# Nanobody changes against a DUF3024 protein

The target is a DUF3024 domain-containing protein from Chloroflexota.

Target sequence: MNPTEYLIVIKTTIVANPIIASHQITRQRSSDYDAYIRVIASFIDNSRLEIMEYARITVEDDMELTRYSYHWMDSDNNLLIRWDNAEHYPDLPNFPYHLHDGDEKNVVPGEPMNISRVLDLIAERLEK

Starting nanobody, numbered sequentially like the target: EVQLVESGGGLVQAGGSLRLSCVASGITLGSYIMAWYRQPPGNERDWVATIYRGRTNYADSVKGRFTVSRDNAKNTLYLQMNSLEPEDTATYYCWDYRRKIWGQGTLVTVSS

Backbone model:
């Protein structure tokens, strides 16, 4: 998979997801070596997700998601959860993977994420 | 065991209407995220509509013609299809988004 194909897969995943009511790509770019995309998605409950992904081609000609941020907020723009892998919390278990749960200051250990996994977690929360 | 069973498909002339049903067993639909998909002959499954509590969303191709609803007392999801076009010919599936469960499908054929 090359960087341009990676962007197509991400955009297709967003368009095909049944809980996303609308989306806007606010930035995208690709080269022979990497891809970057930012998307704002609105869900069926009027919550929103700001998506940022940076991925690089590997030596095996596949794509690695190296940096991401998935910022989920309610209709009033209050943080619900943000999943990211920014290297700001080196003392947390499972560094650099973490999330901000309900409050920017409430940082807890996380797992590696991708858009499909985040969308599944959001759907789980919506059915609660 | 969880099952979704669609019914109500058939042959209808263009401009006609059909109502599809999806009866759930082994789960209670309640507030679950449920969707309708369709698979035209020889094509991939396409999203049609989603229902989540009192909110709905539709593919552009069916907006204003199709209405998704549910009856929690009957544990049943519905798709009301009006102003049918030959392009609506497909096998229609209900889908439990979180549990990744498909129904068996019901065939709708729209003739001109």

All structures and binding effects here, however plausible, are computed rather than measured.

## S31->G

Binder S31, in CDR1, only grazes target E127. How does glycine compare with the parent, the best design so far (here the starting one)?

Prediction: The variant underperforms in silico, so the change is dropped. The model cannot place it reliably on the target. So faint a contact explains little, but glycine may loosen the loop.

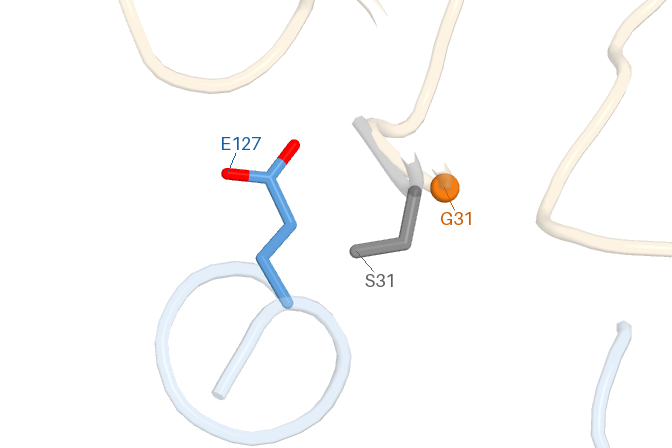
S31->G near target E127, with the old side chain gray, the new one orange and target residues blue. The close-ups each come from a single predicted structure, whose polar contacts are dashed; some don't hold up in repeat predictions, and the text doesn't count them.

## R99->V

Binder R99, in CDR3, forms a salt bridge with target E127. What does valine do here?

Prediction: Predicted affinity decreases, and R99 stays. The binding mode becomes uncertain, probably because a short, nonpolar side chain cannot pair with the glutamate.

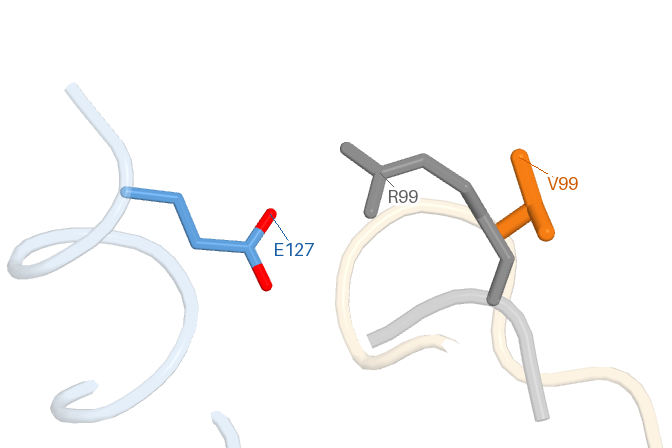
R99->V beside target E127.

## Y97->F

Binder Y97, in CDR3, hydrogen-bonds to target N17 and rests against P18, I19 and A123. What happens without its hydroxyl?

Prediction: Phenylalanine makes a poorer predicted binder and is discarded. No dependable arrangement emerges even with the ring preserved, suggesting that the bond to target N17 matters.

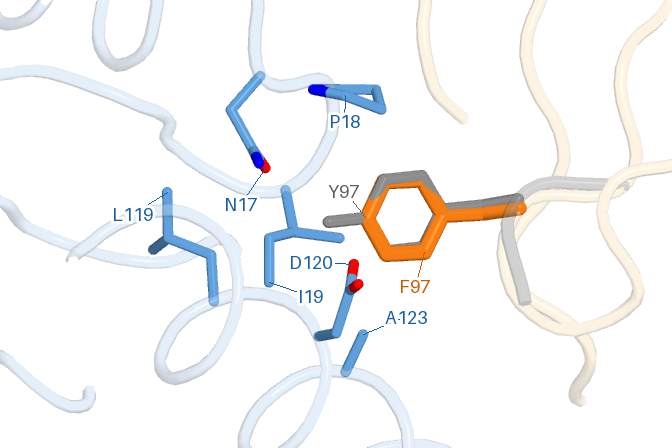
Y97->F among target N17, P18, I19, L119, D120 and A123.

## T50->G

Binder T50, in CDR2, hydrogen-bonds to the backbone of target P18 and lies against P18 and I44. How does glycine fare?

Prediction: The change is predicted to impair binding and is not kept. Its contacts are unresolved, but removing the side chain presumably costs both the hydrogen bond and the close fit.

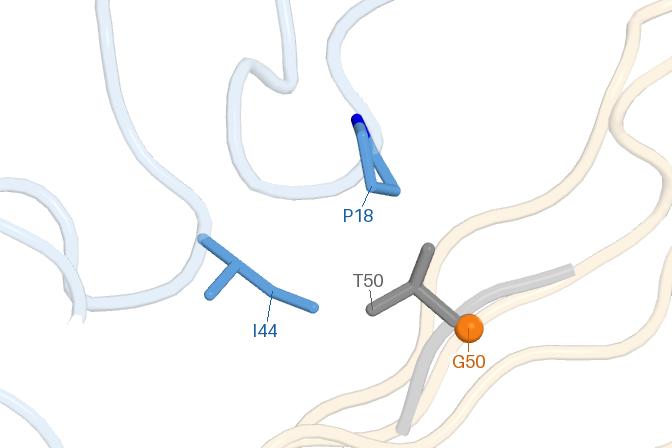
T50->G, laid onto the parent's pose, near target P18 and I44.

## K100->N

Binder K100, in CDR3, makes a salt bridge to target D120. What is the effect of asparagine?

Prediction: This variant is inferior by the score, so K100 remains. Its docking is doubtful. A shorter, neutral amide likely cannot replace the attraction between opposite charges.

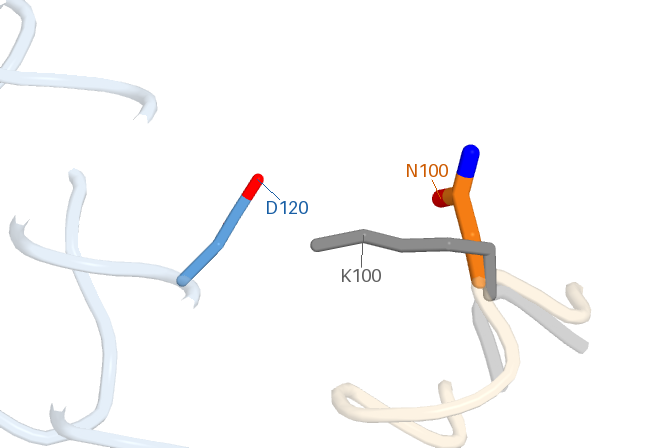
K100->N beside target D120.

## Y32->W

Binder Y32, in CDR1, leans on target E127. What follows from a larger aromatic side chain?

Prediction: Tryptophan underperforms in silico and is set aside. No trustworthy complex is obtained; the double ring may crowd the end of the target's helix.

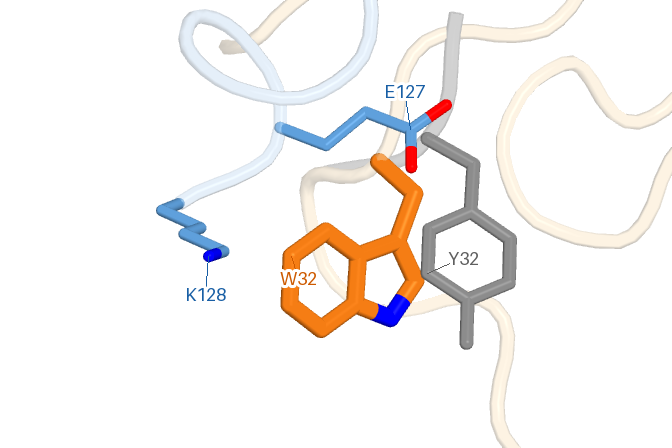
Y32->W near target E127 and K128.

## Y97->L

Binder Y97 bonds to target N17 and covers nonpolar P18, I19 and A123. How does leucine compare?

Prediction: Predicted affinity decreases, leaving the parent unchanged. The variant has no well-defined placement. Leucine is hydrophobic but, like phenylalanine, lacks the hydroxyl that this site appears to need.

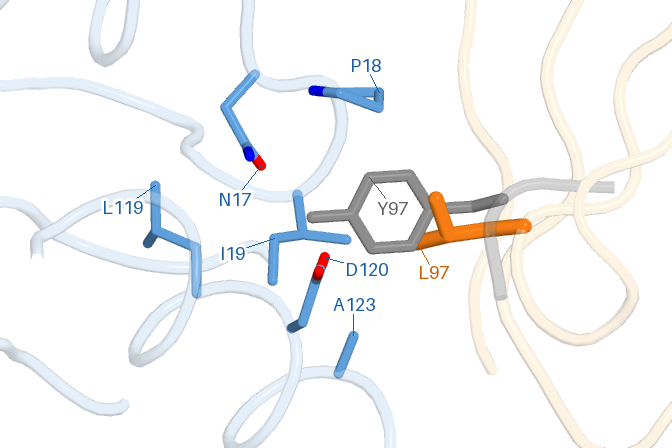
Y97->L, laid onto the parent's pose, among target N17, P18, I19, L119, D120 and A123.

## R99->N

Binder R99 pairs with target E127. What if a neutral, polar residue takes its place?

Prediction: Asparagine gives a poorer predicted binder and is rejected. The geometry is again unsettled. Together with valine, this suggests that the position needs positive charge or reach, beyond mere polarity.

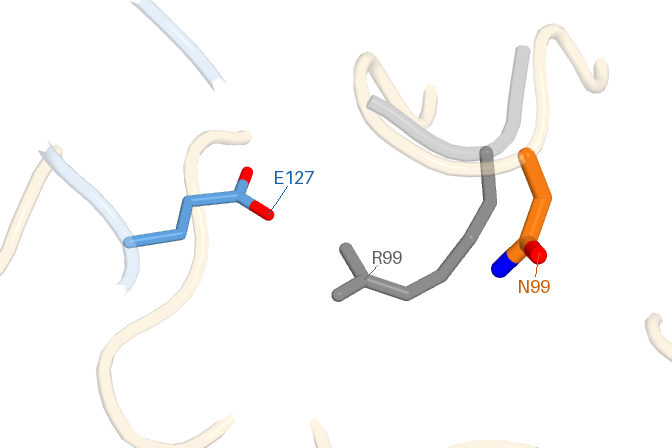
R99->N beside target E127.

## R98->P

Binder R98, in CDR3, lies along target A123, E124 and E127, forming a salt bridge with E124. What does proline do?

Prediction: It is predicted to impair binding, so R98 is retained. The model finds no convincing fit. Proline removes the charge and constrains the backbone, and either could be responsible.

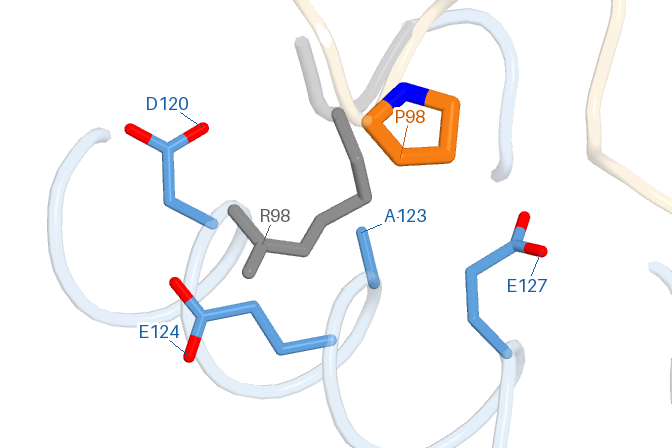
R98->P near target D120, A123, E124 and E127.

## I33->H

Binder I33, in CDR1, nestles among target I19, A123, L126 and E127, while its backbone hydrogen-bonds to E127. How is histidine received?

Prediction: The variant is inferior by the score and goes no further. Its position on the target is unclear. A polar ring probably suits this largely nonpolar patch poorly.

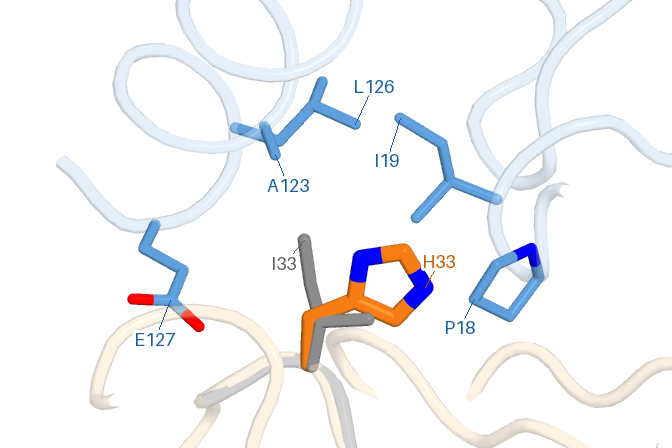
I33->H, laid onto the parent's pose, among target P18, I19, A123, L126 and E127.

## S31->A

Binder S31 has only a glancing contact with target E127. What does alanine bring?

Prediction: Predicted affinity is essentially unchanged, and the parent keeps serine. Alanine brushes target E127 just as lightly. The hydroxyl seems dispensable, while the glycine result hints that having a side chain steadies the loop.

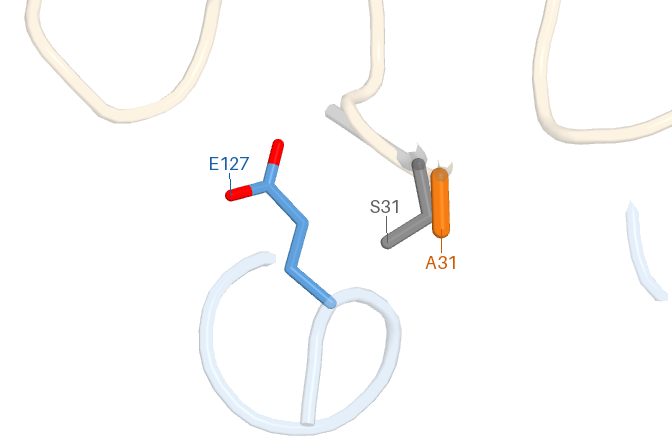
S31->A near target E127.

## R55->V

Binder R55, in CDR2, lies against target I44 and D45 and hydrogen-bonds to N46 and the I44 backbone. How does valine perform?

Prediction: It underperforms in silico and is not adopted. Its contacts cannot be assigned with confidence. A short, wholly nonpolar side chain may be a poor match for this partly polar site.

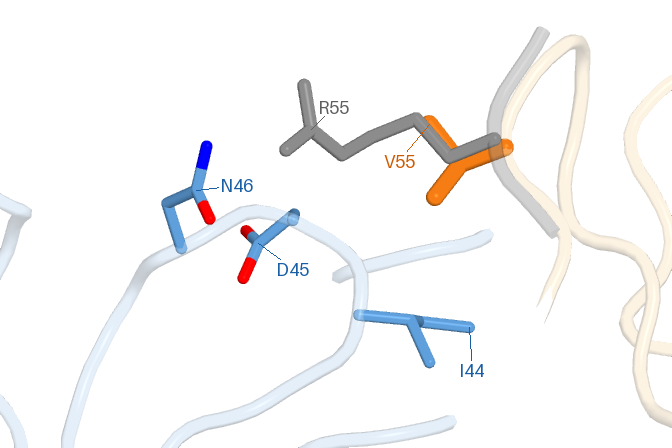
R55->V near target I44, D45 and N46.

## I33->L

Binder I33 fits against target I19, A123, L126 and E127. Does its isomer leucine behave any differently?

Prediction: Leucine is a poorer predicted binder, and isoleucine stays. No reliable pose is found. Since size and hydrophobicity are similar, the branching pattern probably matters.

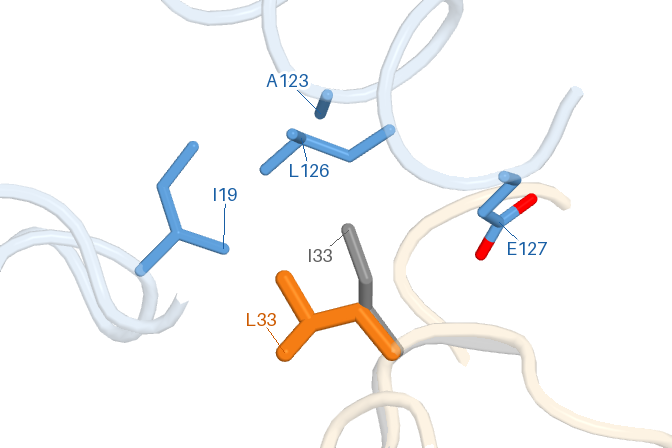
I33->L, laid onto the parent's pose, among target I19, A123, L126 and E127.

## R55->K

Binder R55 touches target I44 and D45 and hydrogen-bonds to I44 and N46. What happens with lysine?

Prediction: The variant is about level with the parent by the score and is not carried forward. Its placement is uncertain, so contacts cannot explain the tie. Lysine may preserve enough of the reach and polarity that valine lacks.

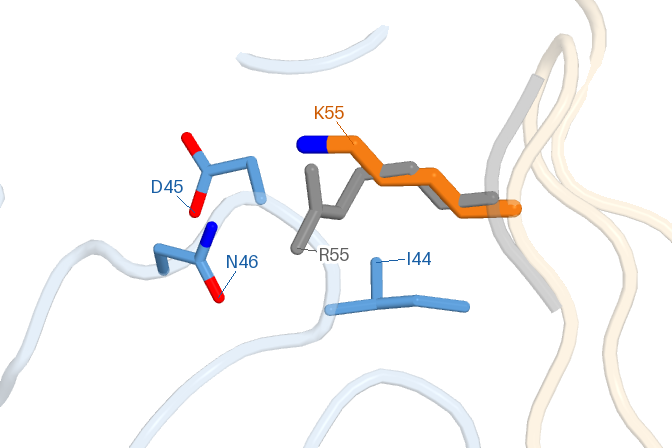
R55->K near target I44, D45 and N46.

## I33->V

Binder I33 meets target I19, A123, L126 and E127. What about valine, similarly branched but one carbon smaller?

Prediction: Predicted affinity decreases, and the change is abandoned. The complex is poorly defined. With histidine and leucine also disfavored, the patch seems to want both the volume and the shape of isoleucine.

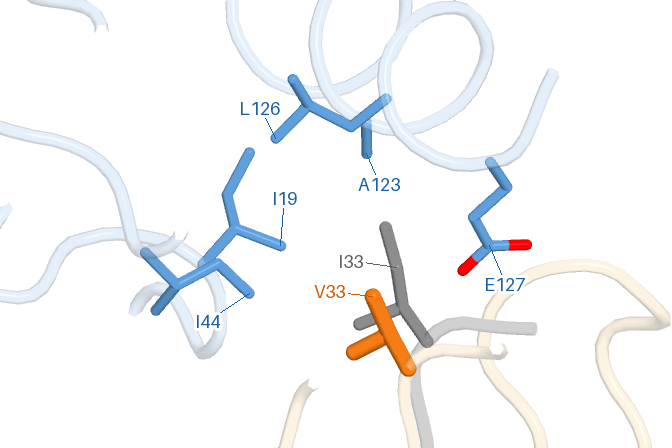
I33->V among target I19, I44, A123, L126 and E127.

## Y97->K

Binder Y97 combines a hydrogen bond to target N17 with contacts to P18, I19 and A123. How does lysine do?

Prediction: The change is predicted to impair binding, so the starting design is still the parent. The variant's orientation is in doubt. Lysine can donate hydrogen bonds, but the site apparently favors tyrosine's ring and hydroxyl together.

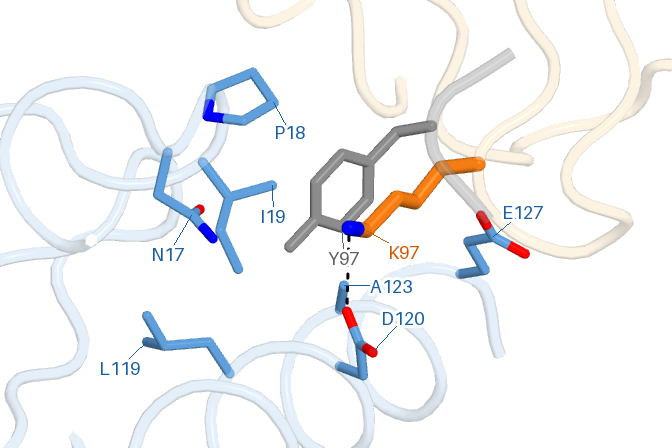
Y97->K among target N17, P18, I19, L119, D120, A123 and E127.

## Y52->I

Binder Y52, in CDR2, contacts target I44, D45 and L126 and hydrogen-bonds to the L126 backbone. What results from isoleucine?

Prediction: The variant is far superior by the score and becomes the parent. I52 gives up the hydrogen bond and target D45, and sits among target I19, I44 and L126. A compact aliphatic side chain likely fits this hydrophobic cluster better.

Elsewhere, binder S31 gains a hydrogen bond to the target E127 backbone, and binder R53 settles against target K128. Binder I33 loses contact with target L126, binder W47 leaves target P18, and binder R98 loses its salt bridge to target E124.

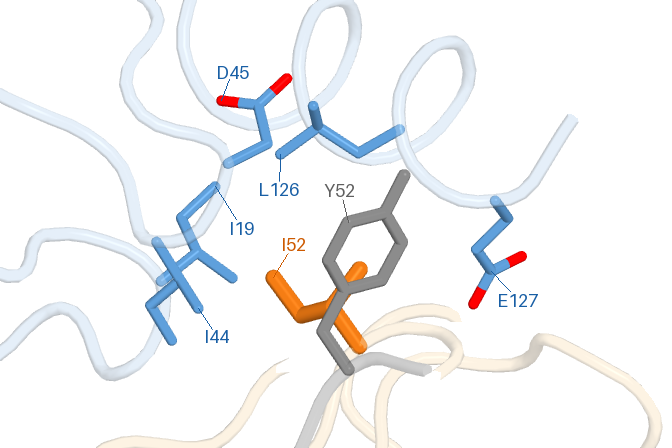
Y52->I among target I19, I44, D45, L126 and E127.

## Y32->W with I52

Binder Y32 still rests on target E127. How does tryptophan fare in the parent carrying I52?

Prediction: Predicted affinity decreases sharply, and Y32 is kept. Once more the model gives no credible docking. The same direction in both backgrounds suggests that tryptophan's bulk or shape is unsuitable here.

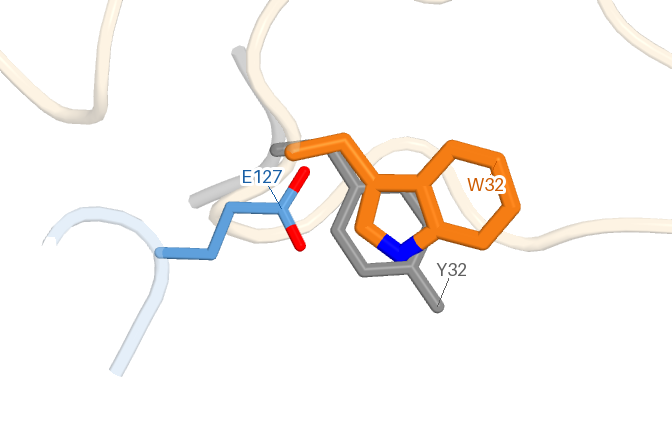
Y32->W beside target E127.

## R55->H

In the parent carrying I52, binder R55 touches target I44 and D45 without its earlier hydrogen bonds. What does histidine do?

Prediction: The variant outperforms the parent in silico and is carried forward. H55 touches the same target residues. Framework residue W47 of the binder regains target P18, while binder R53 no longer lies against target K128. These contacts do not clearly explain the gain, though a compact polar ring may cover the site with less flexibility than arginine.

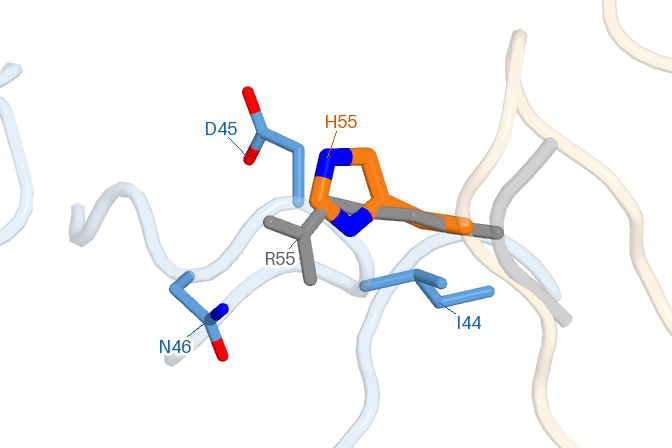
R55->H near target I44, D45 and N46.

## What this target wants from a binder

The best design combines Y52->I and R55->H. It is a far better predicted binder than the start, with a moderately confident modelled interface.

Final sequence: EVQLVESGGGLVQAGGSLRLSCVASGITLGSYIMAWYRQPPGNERDWVATIIRGHTNYADSVKGRFTVSRDNAKNTLYLQMNSLEPEDTATYYCWDYRRKIWGQGTLVTVSS

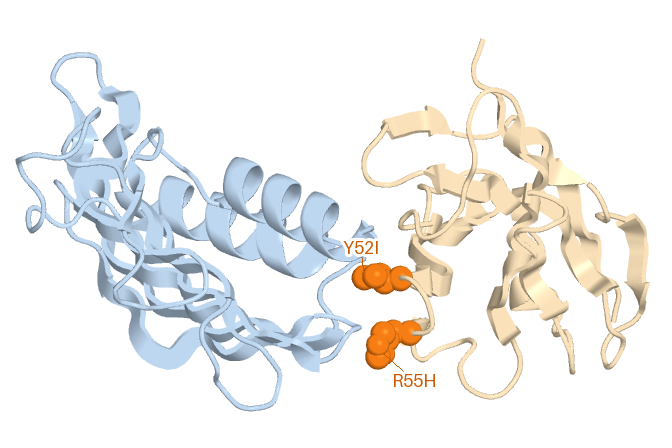
The final complex, with the target pale blue, the binder pale orange and the changed side chains as orange spheres.

The predictions favor close hydrophobic cover of target P18, I19, I44, A123 and L126. On the binder, that means isoleucine at 33 and 52, supported by T50 and Y97, which also hydrogen-bond to the target's P18 backbone and N17, respectively. Histidine is favored at binder position 55, beside target I44 and D45, although it is tested only alongside I52.

The target's acidic helix appears to prefer positive partners. Binder R98 and R99 both form salt bridges with target E127 in the final model, while binder Y32 rests against it. Binder K100 is favored over asparagine in the starting design, though its bridge to target D120 is absent from the final model.

The predictions argue against glycine at binder positions 31 and 50, tryptophan at 32, valine at 55, proline at 98 and neutral replacements at 99. Even conservative changes at I33 and Y97 are disfavored. Most of these comparisons come from the starting design and involve uncertain poses, so their structural explanations remain tentative.